Target, an endonuclease of the Uma2 family: MVQRVMTADDFVEQRSELPDAGQWAELIRGVPVAFPPPDLEHGNIVLNLSKAFSEYVHRTLIGYACFDLGLHVERRPDTVFFPAVSYFTSGERFSEMDKEVTESVPAIVIELLTTNERRRSISERTGVFQRHGVETIWLIDPSQRIAHVIRKGGAAPRRLSETDLLTGDNVLPGFSVEVGSLFAVPDWAAD

Starting binder, a 63-residue minibinder: MSRWRAYKIWRKVLSAYQKDPDLDISLEELKQIYKAVYKVGDEPPPDELLDIIAEKVVEKLEQ

The two are predicted to dock like this:
Amino acid sequence: MVQRVMTADDFVEQRSELPDAGQWAELIRGVPVAFPPPDLEHGNIVLNLSKAFSEYVHRTLIGYACFDLGLHVERRPDTVFFPAVSYFTSGERFSEMDKEVTESVPAIVIELLTTNERRRSISERTGVFQRHGVETIWLIDPSQRIAHVIRKGGAAPRRLSETDLLTGDNVLPGFSVEVGSLFAVPDWAAD
Amino acid sequence: MSRWRAYKIWRKVLSAYQKDPDLDISLEELKQIYKAVYKVGDEPPPDELLDIIAEKVVEKLEQ
Repeated sequence: MVQRVMTADDFVEQRSELPDAGQWAELIRGVPVAFPPPDLEHGNIVLNLSKAFSEYVHRTLIGYACFDLGLHVERRPDTVFFPAVSYFTSGERFSEMDKEVTESVPAIVIELLTTNERRRSISERTGVFQRHGVETIWLIDPSQRIAHVIRKGGAAPRRLSETDLLTGDNVLPGFSVEVGSLFAVPDWAAD
Repeated sequence: MSRWRAYKIWRKVLSAYQKDPDLDISLEELKQIYKAVYKVGDEPPPDELLDIIAEKVVEKLEQ
């Protein structure tokens, strides 16, 4: 039996062509791996990030965010990760918004630690993103209500508490959001 | 099907607001997609609503 691995192109094609592909999945060294659908806590954080990034984009015209965009981060065998947010500051404005998977490297990757699996895998994932060329990674941890900022080539990850500002540093000049505000539940979402 | 389809539309809505802050999607439409994606057990929105929102978003992202 010939061992088969899936390419990134095959992976994207199958997801795009099947109605109800039905699963949140990543491609990991040629093997599709399914994950549970994101939960409400994940959705609240993404919504709060999206509001902060929309304000920043409209105010500064610097970059743009993509949500759950596939990043082709390893090749032969292929790995495609889907971080919650990828922020781009280069290339044509908004060009990555209508893609399912990109070869382009975002300036910032944001991961949400909303499952035990993600907590267990985050160290390996961080290394893969950095080898891919991602300069900055934000880890948002709702269980502790903190954020971590990891920069390629930097010292240890910087830990931010609820009352600290998560800032864009040199990558997103003038961007800031209070860490605690990322965990807010919209009134209409609380039901 | 509809959680994954709603999720794909939802992420494109979030993207589209960055291109157009006046995107013609009402708060009620936004709530219904959000609930379809994240609030298991709630009544799903009609497929017609998802179709309408998808069309608005696709047109905006292609501009």

The binder's first helix runs from target Trp24, past target Phe67 and Asp68, to target His58 and Met97. Its second helix meets target Pro38, Leu40, Gly43, Asn44 and Trp188. All structures and binding changes here are computed predictions, not measurements. Each design is compared with its parent, the best design so far, and its replacements carry forward only if it improves on that parent.

## Design 1: positions 1 and 18

The binder takes histidine in place of Met1, which has no steady contact, and threonine in place of Gln18, which touches target Ser54, Ala65 and Met97 and hydrogen-bonds to the Ala65 backbone. With these replacements, it is predicted to hold the target less firmly. Thr18 meets target Phe53 but loses those contacts, probably because it is too short to reach them.

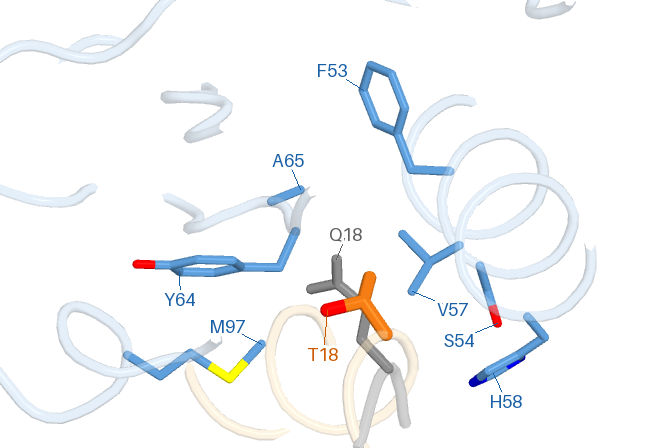
Threonine (orange) in place of Gln18 (gray), with target residues including Phe53, Ala65 and Met97 in blue. In every panel, a dashed line is a polar contact in that particular model; the description keeps to bonds found in a majority of the models.

## Design 2: positions 15 and 38

Tryptophan stands in place of Ser15, which touches target Met97, and threonine in place of Tyr38, which covers target Pro38, Asp39, Leu40 and Gly43. Against the target, this variant is predicted to perform far worse than the parent. Trp15 adds target Cys66, Phe67 and Asp98, while Thr38 loses target Pro38 and Gly43. The missing ring may outweigh the additions, or tryptophan may itself fit poorly.

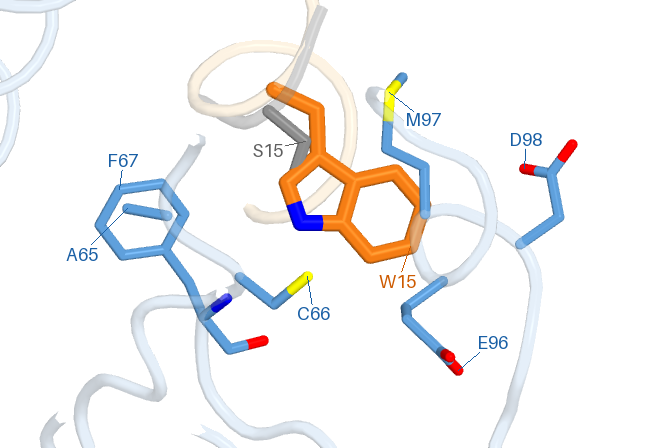
Tryptophan in place of Ser15, with target Cys66, Phe67, Met97 and Asp98.

## Design 3: positions 4 and 49

This design has tyrosine in place of Trp4, which rests against target Arg15, Ala21, Gln23 and Trp24, and aspartate in place of Leu49, which has no lasting contact. The predicted effect on binding is about null. Tyr4 keeps target Gln23 and Trp24 and hydrogen-bonds to target Arg15, so a smaller aromatic ring seems sufficient.

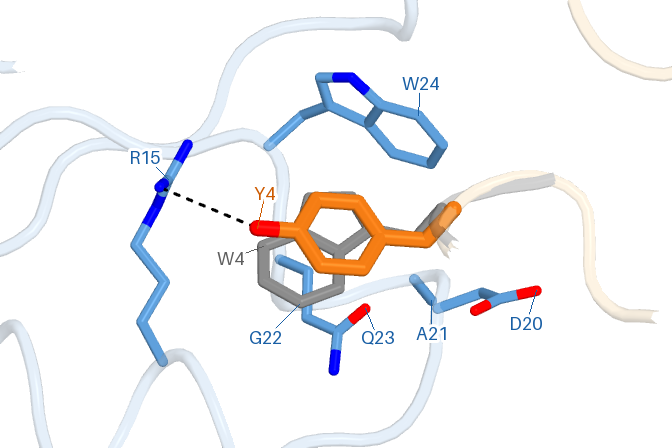
Tyrosine in place of Trp4, with target Arg15, Gln23 and Trp24.

## Design 4: positions 38 and 42

Leucine goes in place of Tyr38, the ring beside target Pro38, and lysine in place of Asp42, which lies outside the contact surface. For predicted binding, the pair is detrimental. Leu38 retains target Leu40 and Gly43 but not Pro38 or Asp39, suggesting that a branched side chain covers this patch less well than a flat ring.

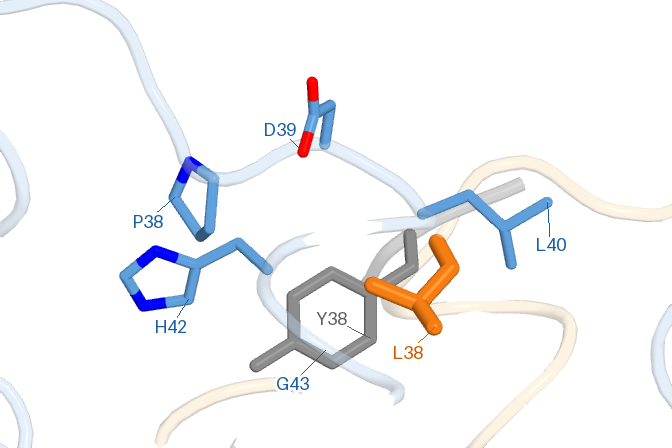
Leucine in place of Tyr38, with target Pro38, Asp39, Leu40 and Gly43.

## Design 5: positions 31 and 34

The binder has tyrosine in place of Lys31, which touches target Trp188, and leucine in place of Tyr34, which contacts target Leu40, Gly43, Trp188 and Ala189 and hydrogen-bonds to Asn44. It is expected to hold the target about as firmly. Leu34 sits against target Leu40, Gly43 and Leu47, while Tyr31 covers target Pro186, Trp188 and Ala189. The new ring may compensate for the lost one.

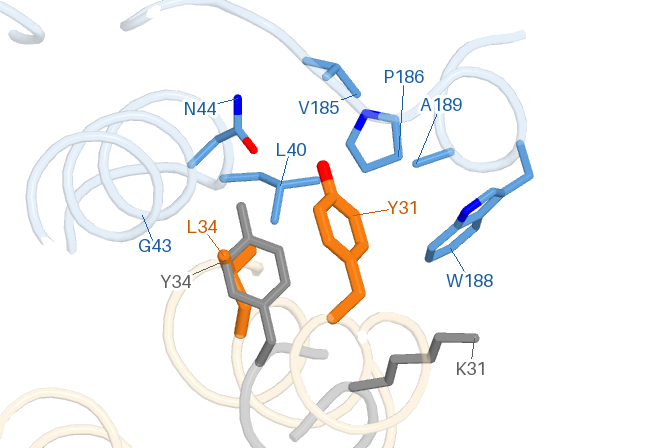
Leucine in place of Tyr34 and tyrosine in place of Lys31, with target Leu40, Asn44 and Trp188.

## Design 6: positions 18 and 19

Glutamate appears in place of both Gln18, which bonds to the target Ala65 backbone, and Lys19, which lies against target Phe94 and Met97. The variant's computed performance is far worse than the parent's. Glu18 keeps the backbone bond, while Glu19 loses target Met97. Adjacent negative charges, or the loss of the lysine, may be costly, but neither replacement is tested alone.

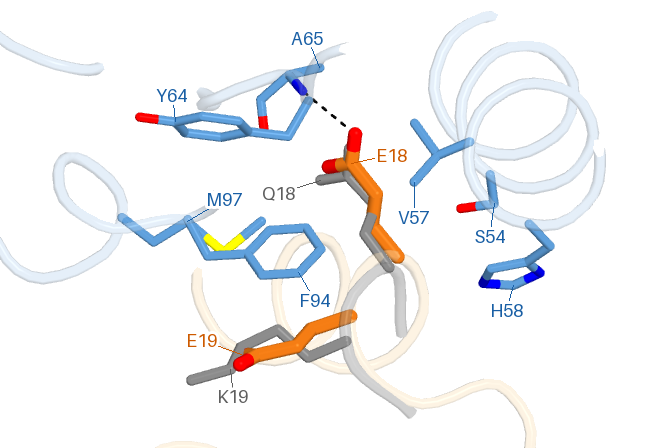
Glutamates in place of Gln18 and Lys19, with target Ala65, Phe94 and Met97.

## Design 7: positions 3 and 18

Phenylalanine comes in place of Arg3, which touches target Trp24 and Pro37, and arginine in place of Gln18, which sits among target Ser54, Ala65 and Met97. The predicted effect on binding is strongly unfavorable. The binder cannot be placed reliably on the target, so contacts offer no explanation.

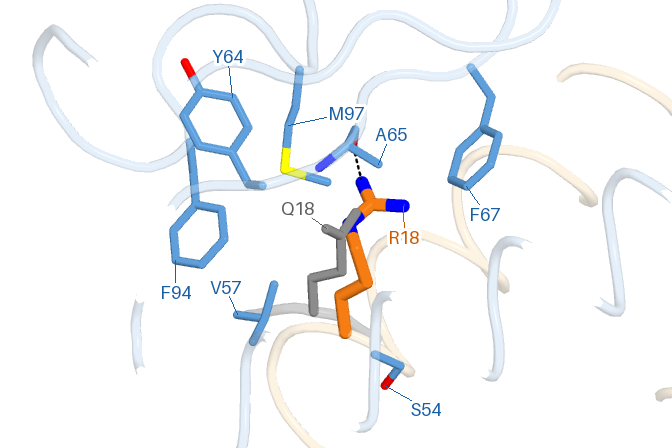
Arginine in place of Gln18, with target Ser54, Ala65 and Met97.

## Design 8: positions 7 and 38

This design puts isoleucine in place of Tyr7, which touches target Trp24 and Pro38 and hydrogen-bonds to Asp68, and lysine in place of Tyr38, another neighbor of target Pro38. For modelled binding, the pair is highly detrimental. Ile7 touches only target Gln23 and Trp24, and Lys38 only target Leu40. Removing both rings from around target Pro38 is a likely cause.

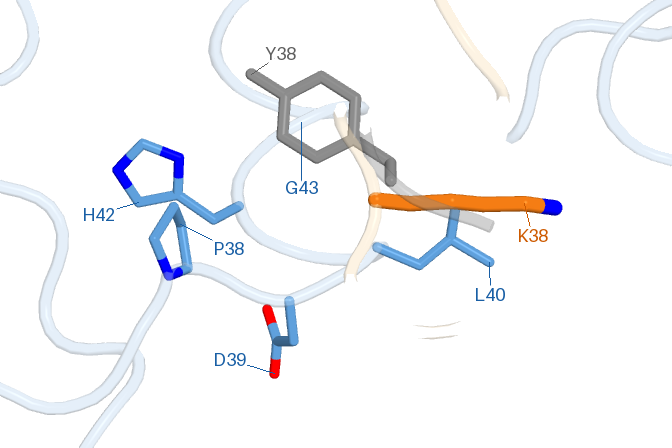
Lysine in place of Tyr38, with target Pro38, Asp39 and Leu40.

## Design 9: positions 17 and 39

The binder carries leucine in place of Tyr17, whose backbone bonds to target His58, and glycine in place of Lys39, which bonds to the target Ala189 backbone. With both, it is predicted to hold the target about as firmly. Leu17 only grazes target Ser54 and Gly39 has no steady partner, so neither original bond appears essential.

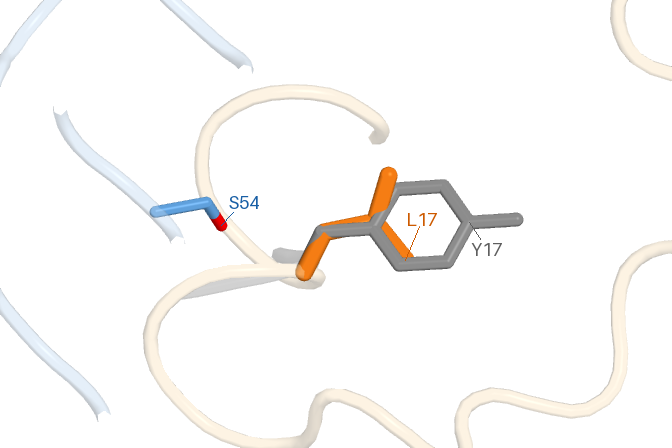
Leucine in place of Tyr17, with target Ser54.

## Design 10: positions 38 and 39

Phenylalanine stands in place of Tyr38, over target Pro38, Asp39, Leu40 and Gly43, and glutamate in place of Lys39, the partner of target Ala189. The variant is predicted to perform on par with the parent. Glu39 loses its contact, but Phe38 covers the same patch as tyrosine, suggesting that the ring matters more than the hydroxyl.

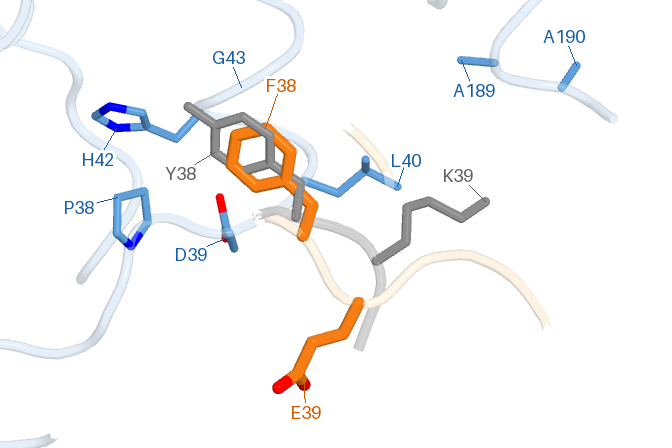
Phenylalanine in place of Tyr38 and glutamate in place of Lys39, with target Pro38, Leu40 and Ala189.

## Design 11: positions 4 and 17

Tyrosine goes in place of Trp4, beside target Gln23 and Trp24, and lysine in place of Tyr17, which bonds through its backbone to target His58. The computed effect on binding is essentially null. Tyr4 again keeps those neighbors and bonds to target Arg15. Lys17 preserves the bond to target His58, plausibly because it needs only the binder's main chain.

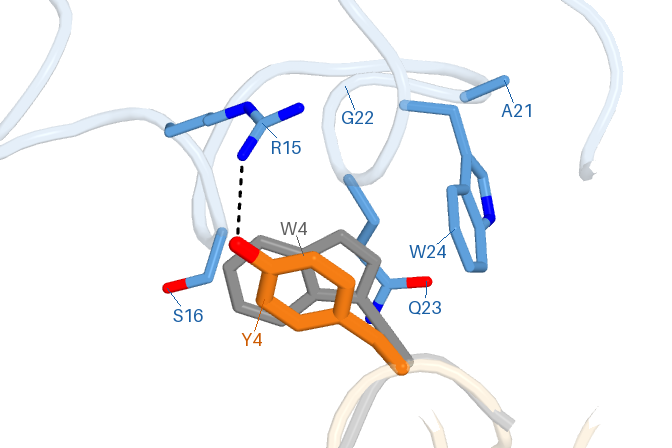
Tyrosine in place of Trp4, with target Arg15, Ala21, Gln23 and Trp24.

## Design 12: positions 18 and 35

The binder takes tryptophan in place of Gln18, the partner of the target Ala65 backbone, and histidine in place of Lys35, which brushes target Trp188 and Asp191. For predicted binding, this is strongly detrimental. Trp18 adds target Val57, Tyr64, Phe67 and Phe94 but loses the Ala65 bond, and His35 only skims target Leu40 and Ala189. Binder Leu14, Tyr17 and Lys19 all lose contacts, so the bulky ring may displace its neighbors.

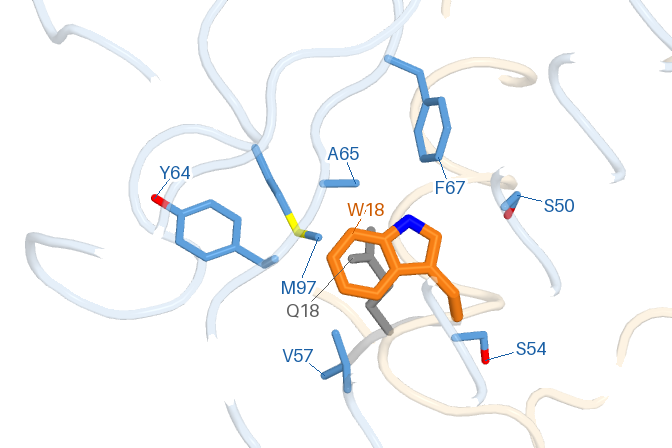
Tryptophan in place of Gln18, with target Val57, Tyr64, Ala65 and Phe67.

## Design 13: positions 11 and 29

Lysine comes in place of Arg11, which lies against target Phe67 and Asp68 and bonds to their backbones, and aspartate in place of Glu29, which has no steady contact. With these replacements, the binder is predicted to hold the target more firmly. Lys11 trades the backbone bonds for a salt bridge with target Asp68, which probably outweighs its closeness to the positive target Arg15. Asp29 makes no steady contact, though a contribution cannot be excluded. This design becomes the parent.

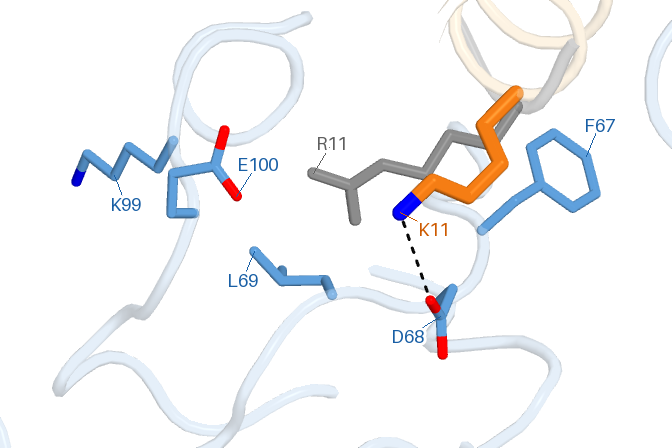
Lysine in place of Arg11, with target Phe67 and Asp68.

## Design 14: positions 11 and 34

Arginine returns in place of Lys11, which pairs with target Asp68, alongside threonine in place of Tyr34, which touches target Leu40, Gly43 and Trp188 and bonds to Asn44. The variant is expected to perform far worse than the parent. The salt bridge disappears, and Thr34 reaches only target Trp188. Both losses probably count, and here no new ring at binder position 31 offsets the smaller side chain.

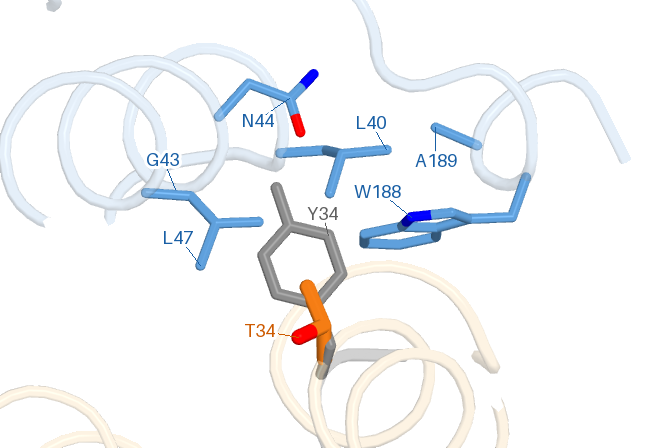
Threonine in place of Tyr34, with target Leu40, Asn44 and Trp188.

## Design 15: positions 17 and 38

This design has arginine in place of Tyr17, whose backbone bonds to target Ser54 and His58, and glutamate in place of Tyr38, which covers target Pro38, Leu40 and Gly43. The predicted effect on binding is very unfavorable. Arg17 keeps only the bond to target His58, and Glu38 touches only target Leu40. Exchanging a ring for a negative charge near target Asp39 is a plausible cause.

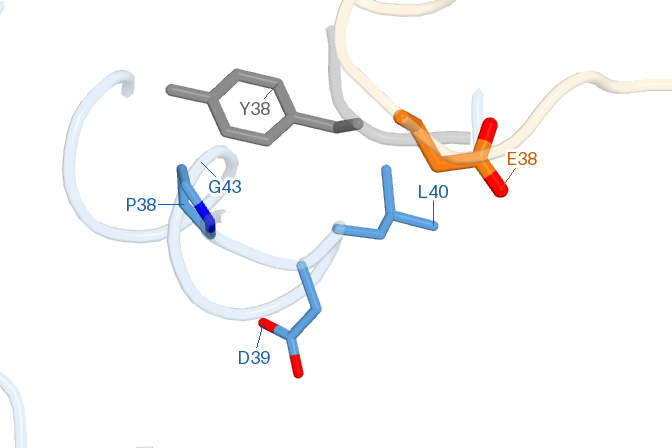
Glutamate in place of Tyr38, with target Pro38, Asp39, Leu40 and Gly43.

## Design 16: positions 18 and 28

Glutamate goes in place of Gln18, which touches target Ser54, Ala65 and Met97, and tyrosine in place of Glu28, which has no lasting contact. For predicted binding, the pair is beneficial, and both carry forward. Glu18, shaped much like glutamine, keeps those neighbors and the bond to the target Ala65 backbone. Tyr28 finds no steady partner, while binder Val40 now touches target Leu40. These contacts do not clearly explain the gain, but the result suggests that Glu18 alone does not account for the loss in design 6.

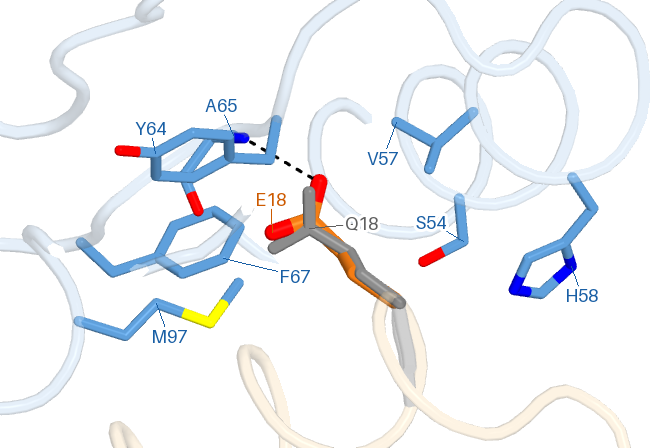
Glutamate in place of Gln18, with target Ser54, Ala65 and Met97.

## The resulting binder

Design 16 is the best overall, with better predicted binding than the start. It carries lysine in place of Arg11, glutamate in place of Gln18, tyrosine in place of Glu28 and aspartate in place of Glu29.

Final sequence: MSRWRAYKIWKKVLSAYEKDPDLDISLYDLKQIYKAVYKVGDEPPPDELLDIIAEKVVEKLEQ

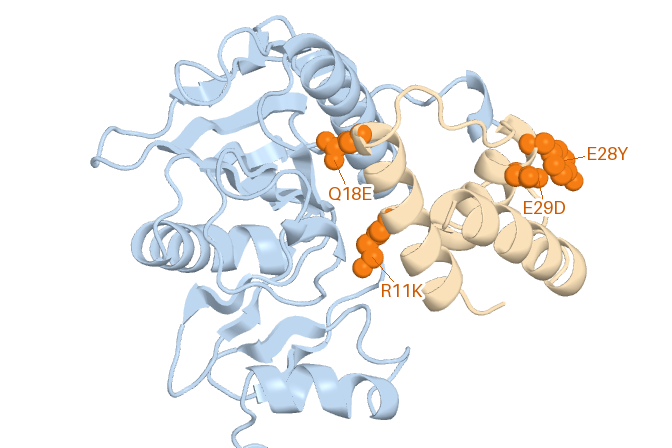
The final complex, with the target pale blue, the binder pale orange and side chains that differ from the start as orange spheres.

## What the target wants

On the binder's first helix, the predictions favor lysine at 11, paired with target Asp68, and glutamine or glutamate at 18, reaching the target Ala65 backbone. Either tryptophan or tyrosine serves at 4. Binder Tyr7 and Lys19 seem worth keeping, although each is replaced only alongside another interface residue. Binder Trp10 and Leu14 supply hydrophobic contacts but are never varied.

On the second helix, the predictions favor an aromatic ring at 38, over target Pro38, Leu40 and Gly43, and tyrosine at 34, or leucine there with tyrosine at 31. Binder positions 17 and 39 appear tolerant.

The replacements to avoid, all judged in pairs, are threonine, arginine or tryptophan at 18, adjacent glutamates at 18 and 19, threonine at 34, and nonaromatic side chains at 38. A bulkier residue that touches more of this target does not necessarily improve predicted binding.